# Nanobody substitutions against EthD

The target was the ethyl tert-butyl ether degradation protein EthD from Actinomycetes.

Target sequence: MIATDTTGSTDRTDRTDRTDPSDPAAAPARFIVLWERPTDPEAFERHYRDVHIPLAGKIPGLRSYAICDNPLPVRGEPYFRVAELRWDTMDDLRVGIASPEGDATAKDVEELQRYAECRSFVLGPFEELLEGLRG

Starting nanobody, numbered sequentially: QVQLVETGGGLVQAGGSLRLSCATSGFISSDNLMGWYRQAPGKERELVASILKGGSTNYADSVKGRFTISRDNAKNTISLEMNSLKPDDTAVYYCNIRDLFNPSDSNWGQGTQVTVSS

Predicted complex (target, then binder):
Amino acid sequence: MIATDTTGSTDRTDRTDRTDPSDPAAAPARFIVLWERPTDPEAFERHYRDVHIPLAGKIPGLRSYAICDNPLPVRGEPYFRVAELRWDTMDDLRVGIASPEGDATAKDVEELQRYAECRSFVLGPFEELLEGLRG
Amino acid sequence: QVQLVETGGGLVQAGGSLRLSCATSGFISSDNLMGWYRQAPGKERELVASILKGGSTNYADSVKGRFTISRDNAKNTISLEMNSLKPDDTAVYYCNIRDLFNPSDSNWGQGTQVTVSS
Repeated sequence: MIATDTTGSTDRTDRTDRTDPSDPAAAPARFIVLWERPTDPEAFERHYRDVHIPLAGKIPGLRSYAICDNPLPVRGEPYFRVAELRWDTMDDLRVGIASPEGDATAKDVEELQRYAECRSFVLGPFEELLEGLRG
Repeated sequence: QVQLVETGGGLVQAGGSLRLSCATSGFISSDNLMGWYRQAPGKERELVASILKGGSTNYADSVKGRFTISRDNAKNTISLEMNSLKPDDTAVYYCNIRDLFNPSDSNWGQGTQVTVSS
């Protein structure tokens, strides 16, 4: 059964407006980082855990910081690690990225890049293309 | 290339007020951060205040409650209202704009001197 939020008036101050799926500015925002295999995985891991994660953990508004190691490739080049940092809204993400803590984390990516290439992008709201798939 | 021009600096007595303005010209990325930095003699340049296009602000602890940054998105200008000025606020104040997601793409004004006499 799909539970659709049908509140057209959308006066929903009792919940955070940041999670309202009918408001694109309130949709969750995700910063995705795709790490290629590092040249020195042990040194990469020491820096990542001892330096990078603590820096990123200070970023304002961050709700989640999760990784998936050695994602199974289906097509294209394999990756070593996918990281997801999540905020409640795109504006919350912008505030976090603009902060001194966001700047420190971004600068530390340069240190990790001594070991591994990465690609990154930001995801906003997803468009649902098929109705009725919920299980 | 973005050009930034600061105005409004000068000499003021402690406890006084000044309002800085920064005009921009040229093209500006769609997601940007604008702000004011300052540099006193012998010190490193430090953030004073910054503002996103959506209006969210960040302030250095030393200026919270005394300084207010504002932004006019139609003109791509920012202003800094400085109240309750102290001698420690003496510095050259610089306007800055940067791409939010690519911080190396950033531009600076020439700076404006603020001097607060005791």

All structures and effects on binding here are computed predictions, untested by experiment.

## Tyrosine in place of Leu100

The binder's Leu100, in CDR3, rested against the target's helical residues Arg94, Ile97 and Ala98. Tyrosine here was predicted to destabilize the complex severely. No reliable pose emerged, perhaps because the ring was too bulky for a spot that suited leucine.

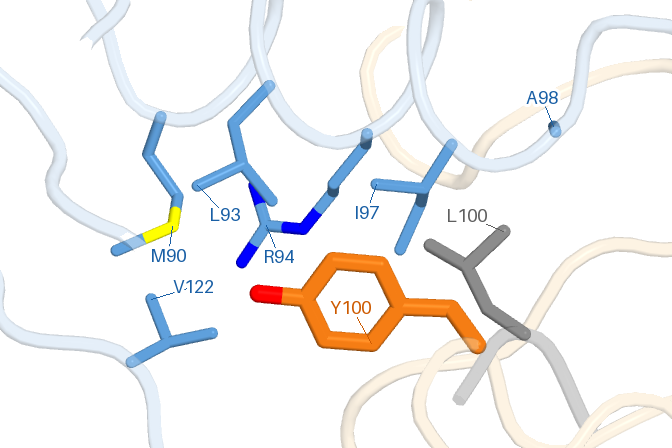
Tyrosine (orange) in place of Leu100 (gray), with target residues in blue, including Arg94, Ile97 and Ala98. These views use one predicted model apiece and draw its polar contacts as dashes; the text goes by what most predictions agree on, which may be fewer bonds.

## Isoleucine in place of Pro103

The binder's Pro103, also in CDR3, had no consistent target contact. With isoleucine, binding was expected to stay about the same. The new side chain found no steady partner either, and the starting design was kept.

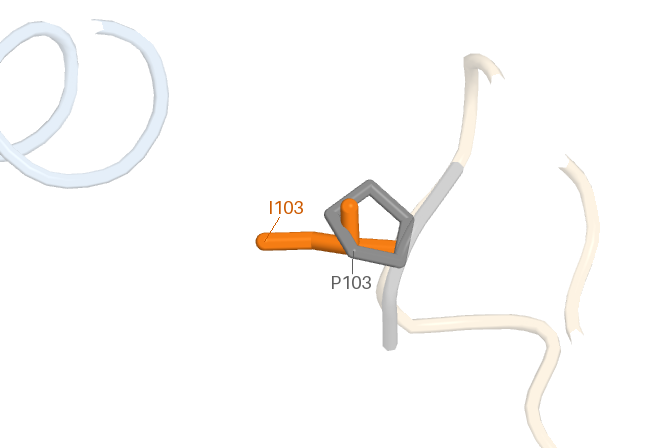
Isoleucine in place of Pro103, with no target residue close enough to draw.

## Methionine in place of Leu100

This candidate set methionine where leucine met the target's Arg94, Ile97 and Ala98. Predicted affinity worsened sharply, and the binder could not be placed with confidence. Methionine is hydrophobic but unbranched and flexible, so leucine's shape probably mattered too.

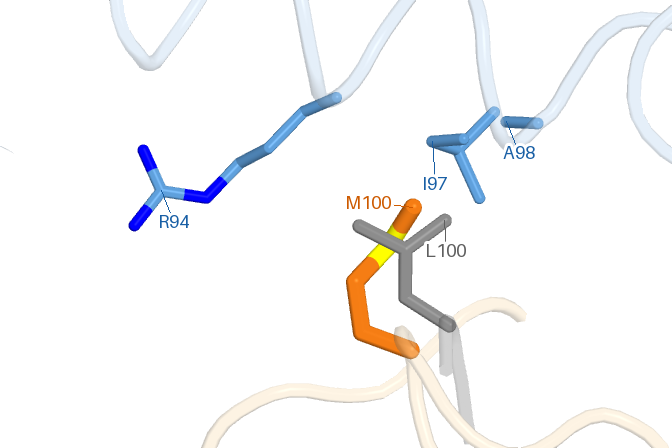
Methionine in place of Leu100, beside target Arg94, Ile97 and Ala98.

## Glutamate in place of Leu33, methionine in place of Leu100

The same methionine was paired with glutamate at CDR1's Leu33, which had touched the target's Ala98. Modeled affinity fell far below the starting design's, with no dependable pose. Methionine alone had done as much, leaving glutamate's effect unknown.

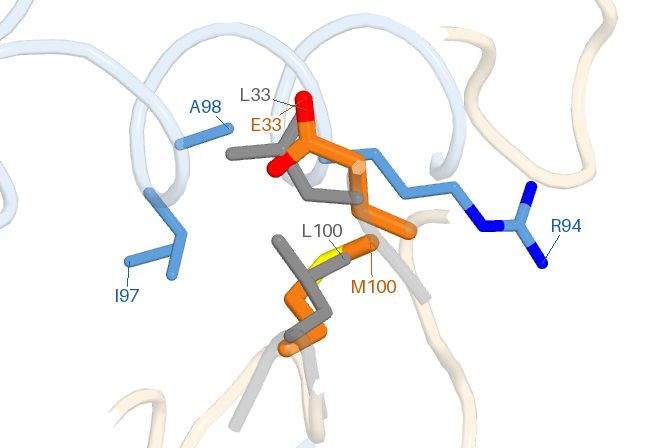
Glutamate at 33 and methionine at 100, with target Arg94, Ile97 and Ala98.

## Aspartate in place of Ser30

The binder's Ser30, in CDR1, made no lasting contact with the target. Aspartate was predicted to stabilize the complex. It lay against the target's Arg94 and formed a backbone hydrogen bond with it, and its negative charge plausibly suited the arginine's surroundings. This became the best design so far, and Asp30 was carried forward.

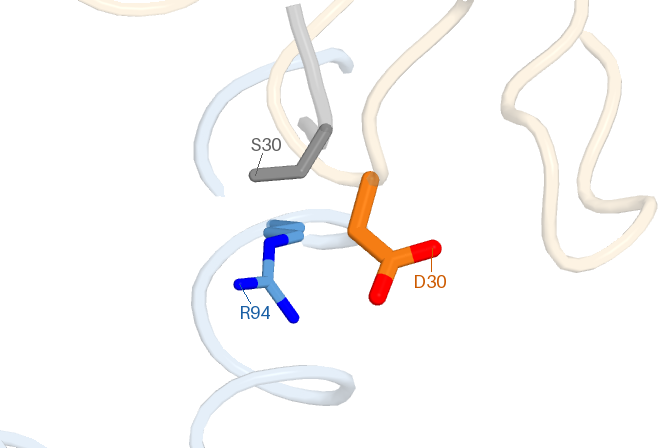
Aspartate in place of Ser30, beside target Arg94, with the old binder overlaid on the new pose.

## Tyrosine in place of Leu100, alongside Asp30

Tyrosine again replaced the leucine lying against the target's Arg94, Ile97 and Ala98. Binding was expected to weaken greatly relative to the best design so far. There was no credible pose, so Asp30 had apparently not made the ring easier to accommodate.

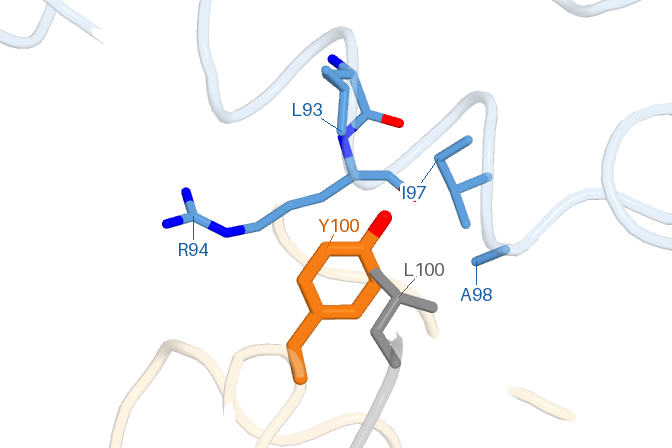
Tyrosine at 100, overlaid on the earlier pose beside target Leu93, Arg94, Ile97 and Ala98.

## Tyrosine in place of Asp31, arginine in place of Leu100

The binder's Asp31 formed a salt bridge with the target's Arg94, which Leu100 also touched. With tyrosine and arginine at these positions, predicted affinity was much worse and the pose uncertain. Losing the bridge or bringing positive charge near Arg94 could each have been responsible.

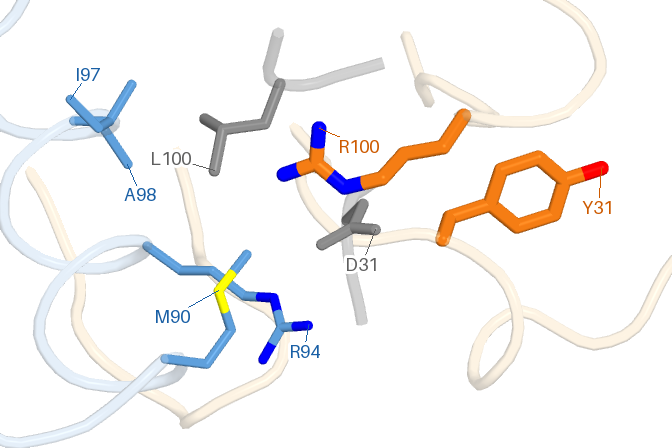
Tyrosine at 31 and arginine at 100, overlaid on the earlier pose near target Met90, Arg94, Ile97 and Ala98.

## Arginine in place of Asp31, leucine in place of Arg98

This candidate reversed the charge of Asp31, the partner of the target's Arg94. It also put leucine at CDR3's Arg98, which had bridged to the target's Asp103 initially but now only grazed it. Computed affinity dropped steeply, without a trustworthy pose. Repulsion from Arg94 was a plausible cause, though neither substitution was tested alone.

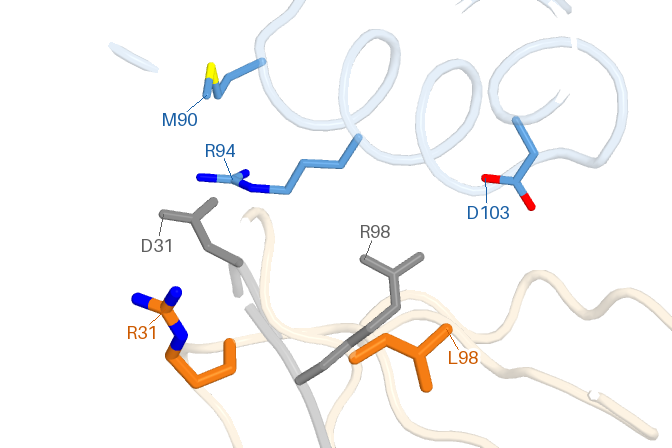
Arginine at 31 and leucine at 98, overlaid on the earlier pose near target Met90, Arg94 and Asp103.

## Phenylalanine in place of Asp31, isoleucine in place of Pro103

Phenylalanine replaced the aspartate bridging to the target's Arg94, while isoleucine replaced the proline that lacked a steady partner. The model indicated a more stable complex, and the pair was carried forward in the new best design so far.

The pose shifted. The binder's Phe31 nestled against the target's Met90, Leu93 and Val122, and Ile103 reached the target's Asp103 and Lys107. The binder's Lys53 gained contact with Arg94, while its Asp30, Leu33 and Phe101 stopped packing against Arg94, Ala98 and Leu93, respectively. Covering a hydrophobic patch may have outweighed the lost salt bridge. Isoleucine alone had been neutral earlier, but its new contacts meant that the gain could not be assigned to phenylalanine alone.

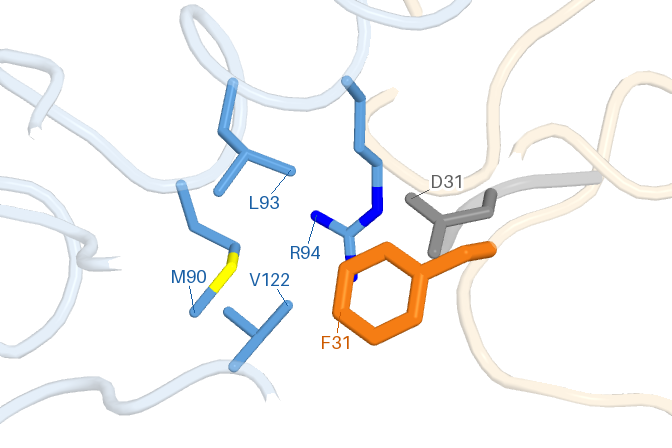
Phenylalanine in place of Asp31, near target Met90, Leu93, Arg94 and Val122, with the old binder overlaid on the new pose.

## Glycine in place of Phe31

Glycine removed the binder's ring from the target's Met90, Leu93 and Val122. Binding was expected to become far weaker, and no convincing pose remained. Leaving the patch uncovered probably cost an anchor, and glycine may also have loosened the loop.

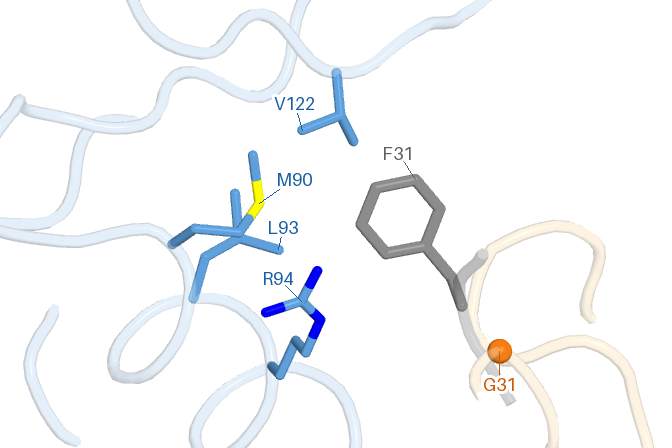
Glycine in place of the binder's Phe31, near target Met90, Leu93, Arg94 and Val122.

## Tyrosine in place of Phe31

Tyrosine added just a hydroxyl to the ring lying on the target's Met90, Leu93 and Val122. Predicted affinity worsened greatly. The binder took a different pose, with Tyr31 making no steady contact, which suggested that the patch had neither room nor a polar partner for the hydroxyl.

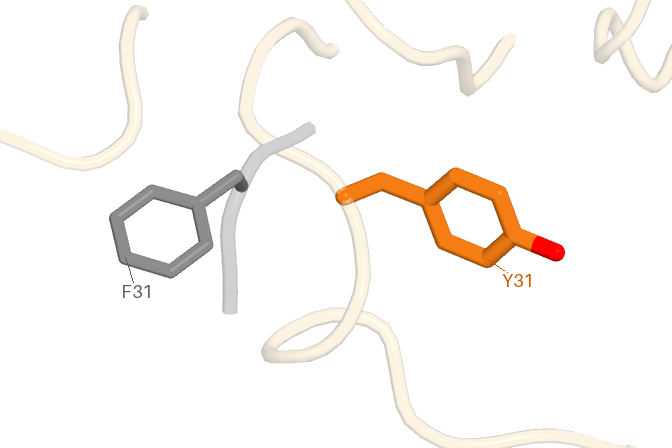
Tyrosine in place of the binder's Phe31, with the old binder overlaid on the new pose and no target residue close enough to draw.

## Tyrosine in place of Leu52, glutamine in place of Gly54

In CDR2, Leu52 sat against the target's Arg94, Val95 and Ala98, and Gly54 brushed Asp91 and Arg94. With tyrosine and glutamine, modeled affinity fell far below the best design so far, and the pose was unresolved. Either larger residue might have crowded the helix.

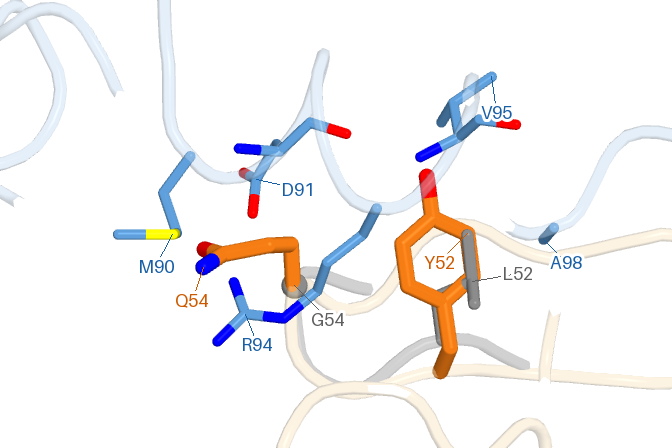
Tyrosine at 52 and glutamine at 54, overlaid on the earlier pose near target Asp91, Arg94, Val95 and Ala98.

## Serine in place of Phe31

Small, polar serine replaced the binder's ring on the target's Met90, Leu93 and Val122. The complex was predicted to be much less stable.

Ser31 hydrogen-bonded to the target's Arg94 in a shifted pose. The binder's Asp30 and Leu33 recovered their earlier packing, and its Asn58 bonded to the backbone of Ala98. However, Lys53 lost Arg94, Ile103 lost Lys107, and Arg98 lost the salt bridge it had regained with the target's Asp103. The new hydrogen bonds apparently could not repay these losses and that of the ring.

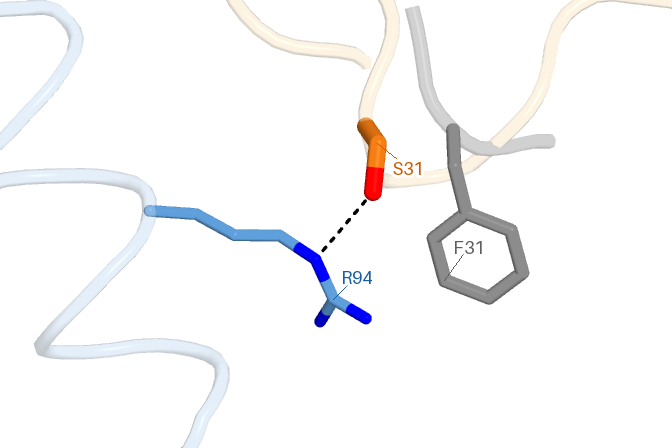
Serine in place of the binder's Phe31, beside target Arg94, with the old binder overlaid on the new pose.

## Tyrosine in place of Leu52

Here tyrosine alone replaced the leucine touching the target's Arg94, Val95 and Ala98. Binding was expected to weaken drastically, with no reliable placement. The ring therefore did not need Gln54 to disrupt the model, probably being too large for this close approach to the helix.

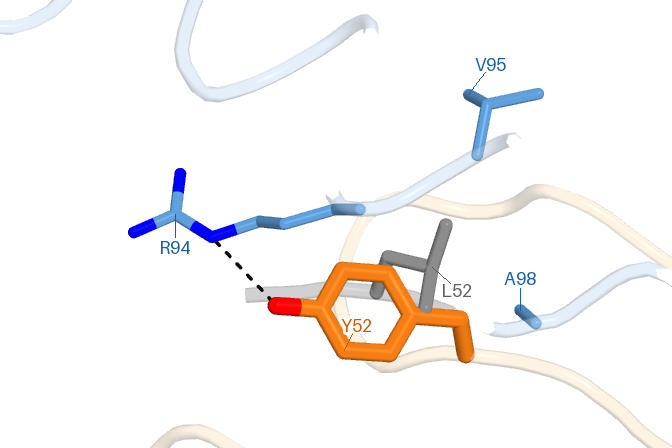
Tyrosine in place of Leu52, beside target Arg94, Val95 and Ala98.

## Serine in place of Gly54, isoleucine in place of Leu100

Serine replaced the glycine skimming the target's Asp91 and Arg94, and isoleucine replaced Leu100, now resting on Arg94 and Ala98. Predicted affinity was far worse.

Ser54 only grazed Asp91, while Ile100 kept leucine's partners and added Ile97. As the pose shifted, the binder's Leu33 and Phe101 regained Ala98 and Leu93, but its Phe31 left Leu93 and Val122, and Lys53 left Arg94. Dislodging that ring may explain the loss, though either substitution could have caused it.

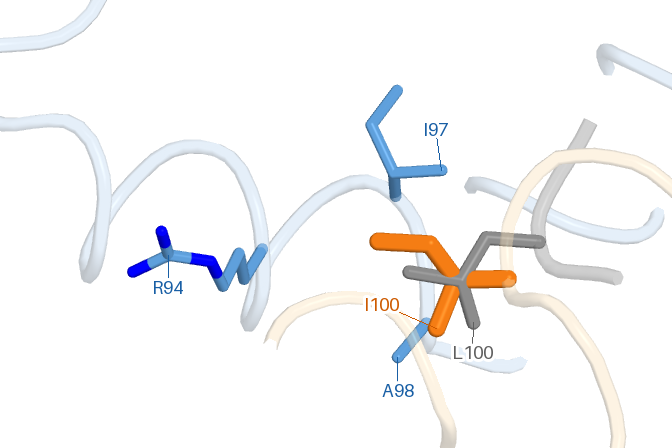
Isoleucine in place of Leu100, beside target Arg94, Ile97 and Ala98.

## Phenylalanine in place of Leu52, glutamine in place of Leu100

Both leucines touched the target's Arg94 and Ala98, and Leu52 also met Val95. With phenylalanine and glutamine, computed affinity fell heavily and no clear pose formed. Extra bulk at 52 or polarity at 100 might each have spoiled the fit.

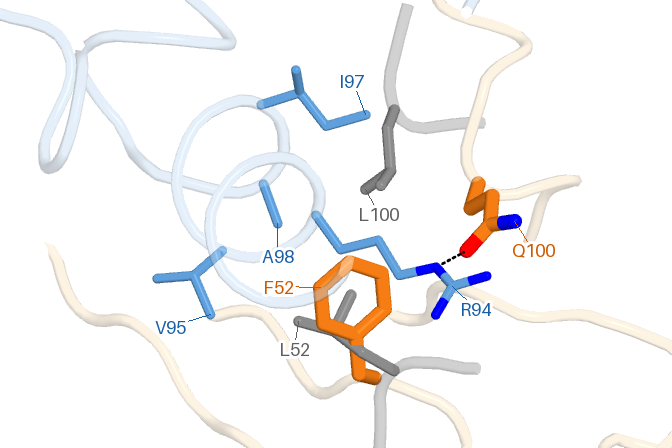
Phenylalanine at 52 and glutamine at 100, with target Arg94, Val95, Ile97 and Ala98.

## Leucine in place of Phe101

The binder's Phe101, in CDR3, contacted the target's Ile97 and its strand residues Phe31 and Val122. Leucine was predicted to destabilize the complex greatly. It made only glancing contact with Ile97 and Val122, the pose moved, and the binder's Ile103 lost Lys107. Leucine seemed to lack the ring's reach and breadth.

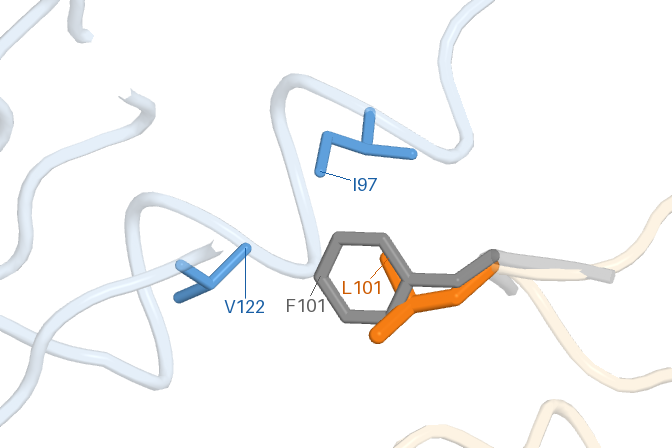
Leucine in place of Phe101, near target Ile97 and Val122, with the old binder overlaid on the new pose.

## Tyrosine in place of Asp30, valine in place of Phe101

Tyrosine replaced the aspartate that shared a backbone hydrogen bond with the target's Arg94, and valine replaced the ring on the target's Phe31, Ile97 and Val122. Binding was expected to be far weaker, and the pose was undetermined. Valine is shorter even than leucine, which could account for this, but tyrosine's share was unknown.

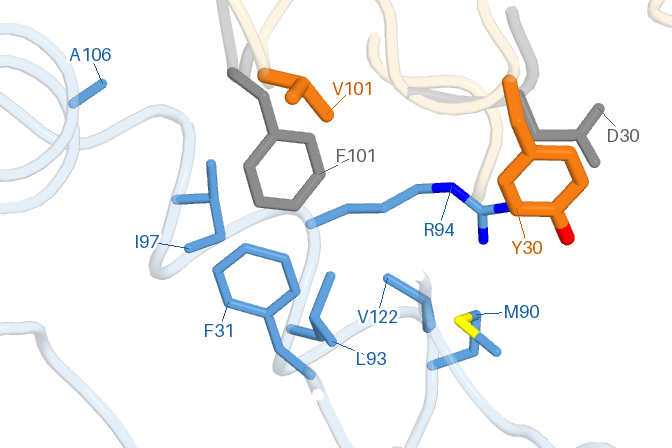
Tyrosine at 30 and valine at 101, overlaid on the earlier pose near target Phe31, Arg94, Ile97 and Val122.

## The overall best design

The best design carried aspartate in place of Ser30, phenylalanine in place of Asp31 and isoleucine in place of Pro103. It was predicted to bind far better than the starting nanobody, with moderate confidence in the modeled interface.

Final sequence: QVQLVETGGGLVQAGGSLRLSCATSGFISDFNLMGWYRQAPGKERELVASILKGGSTNYADSVKGRFTISRDNAKNTISLEMNSLKPDDTAVYYCNIRDLFNISDSNWGQGTQVTVSS

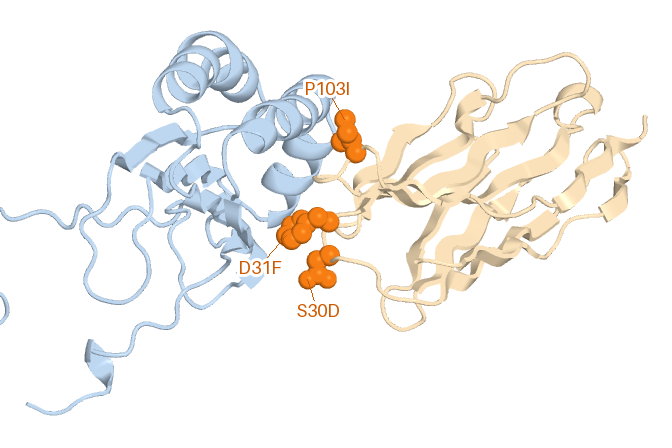
The final complex, with the target in pale blue, the binder in pale orange and the substituted side chains as orange spheres.

## What EthD wants from a binder

The predictions favored phenylalanines at binder positions 31 and 101, the first covering the target's Met90, Leu93 and Val122, and the second its Phe31, Ile97 and Val122. They favored leucines at 52 and 100, against the helix around the target's Arg94 and Ala98. Around this hydrophobic core, the binder's Asp30 and Lys53 met Arg94, Arg98 formed a salt bridge with the target's Asp103, and Ile103 rested on that aspartate and Lys107.

The models argued against smaller side chains in place of either phenylalanine, a hydroxyl on the ring at 31, tyrosine at 52 or 100, and methionine at 100. Added positive charge near the target's Arg94 also looked unfavorable, though it was tried only in paired substitutions.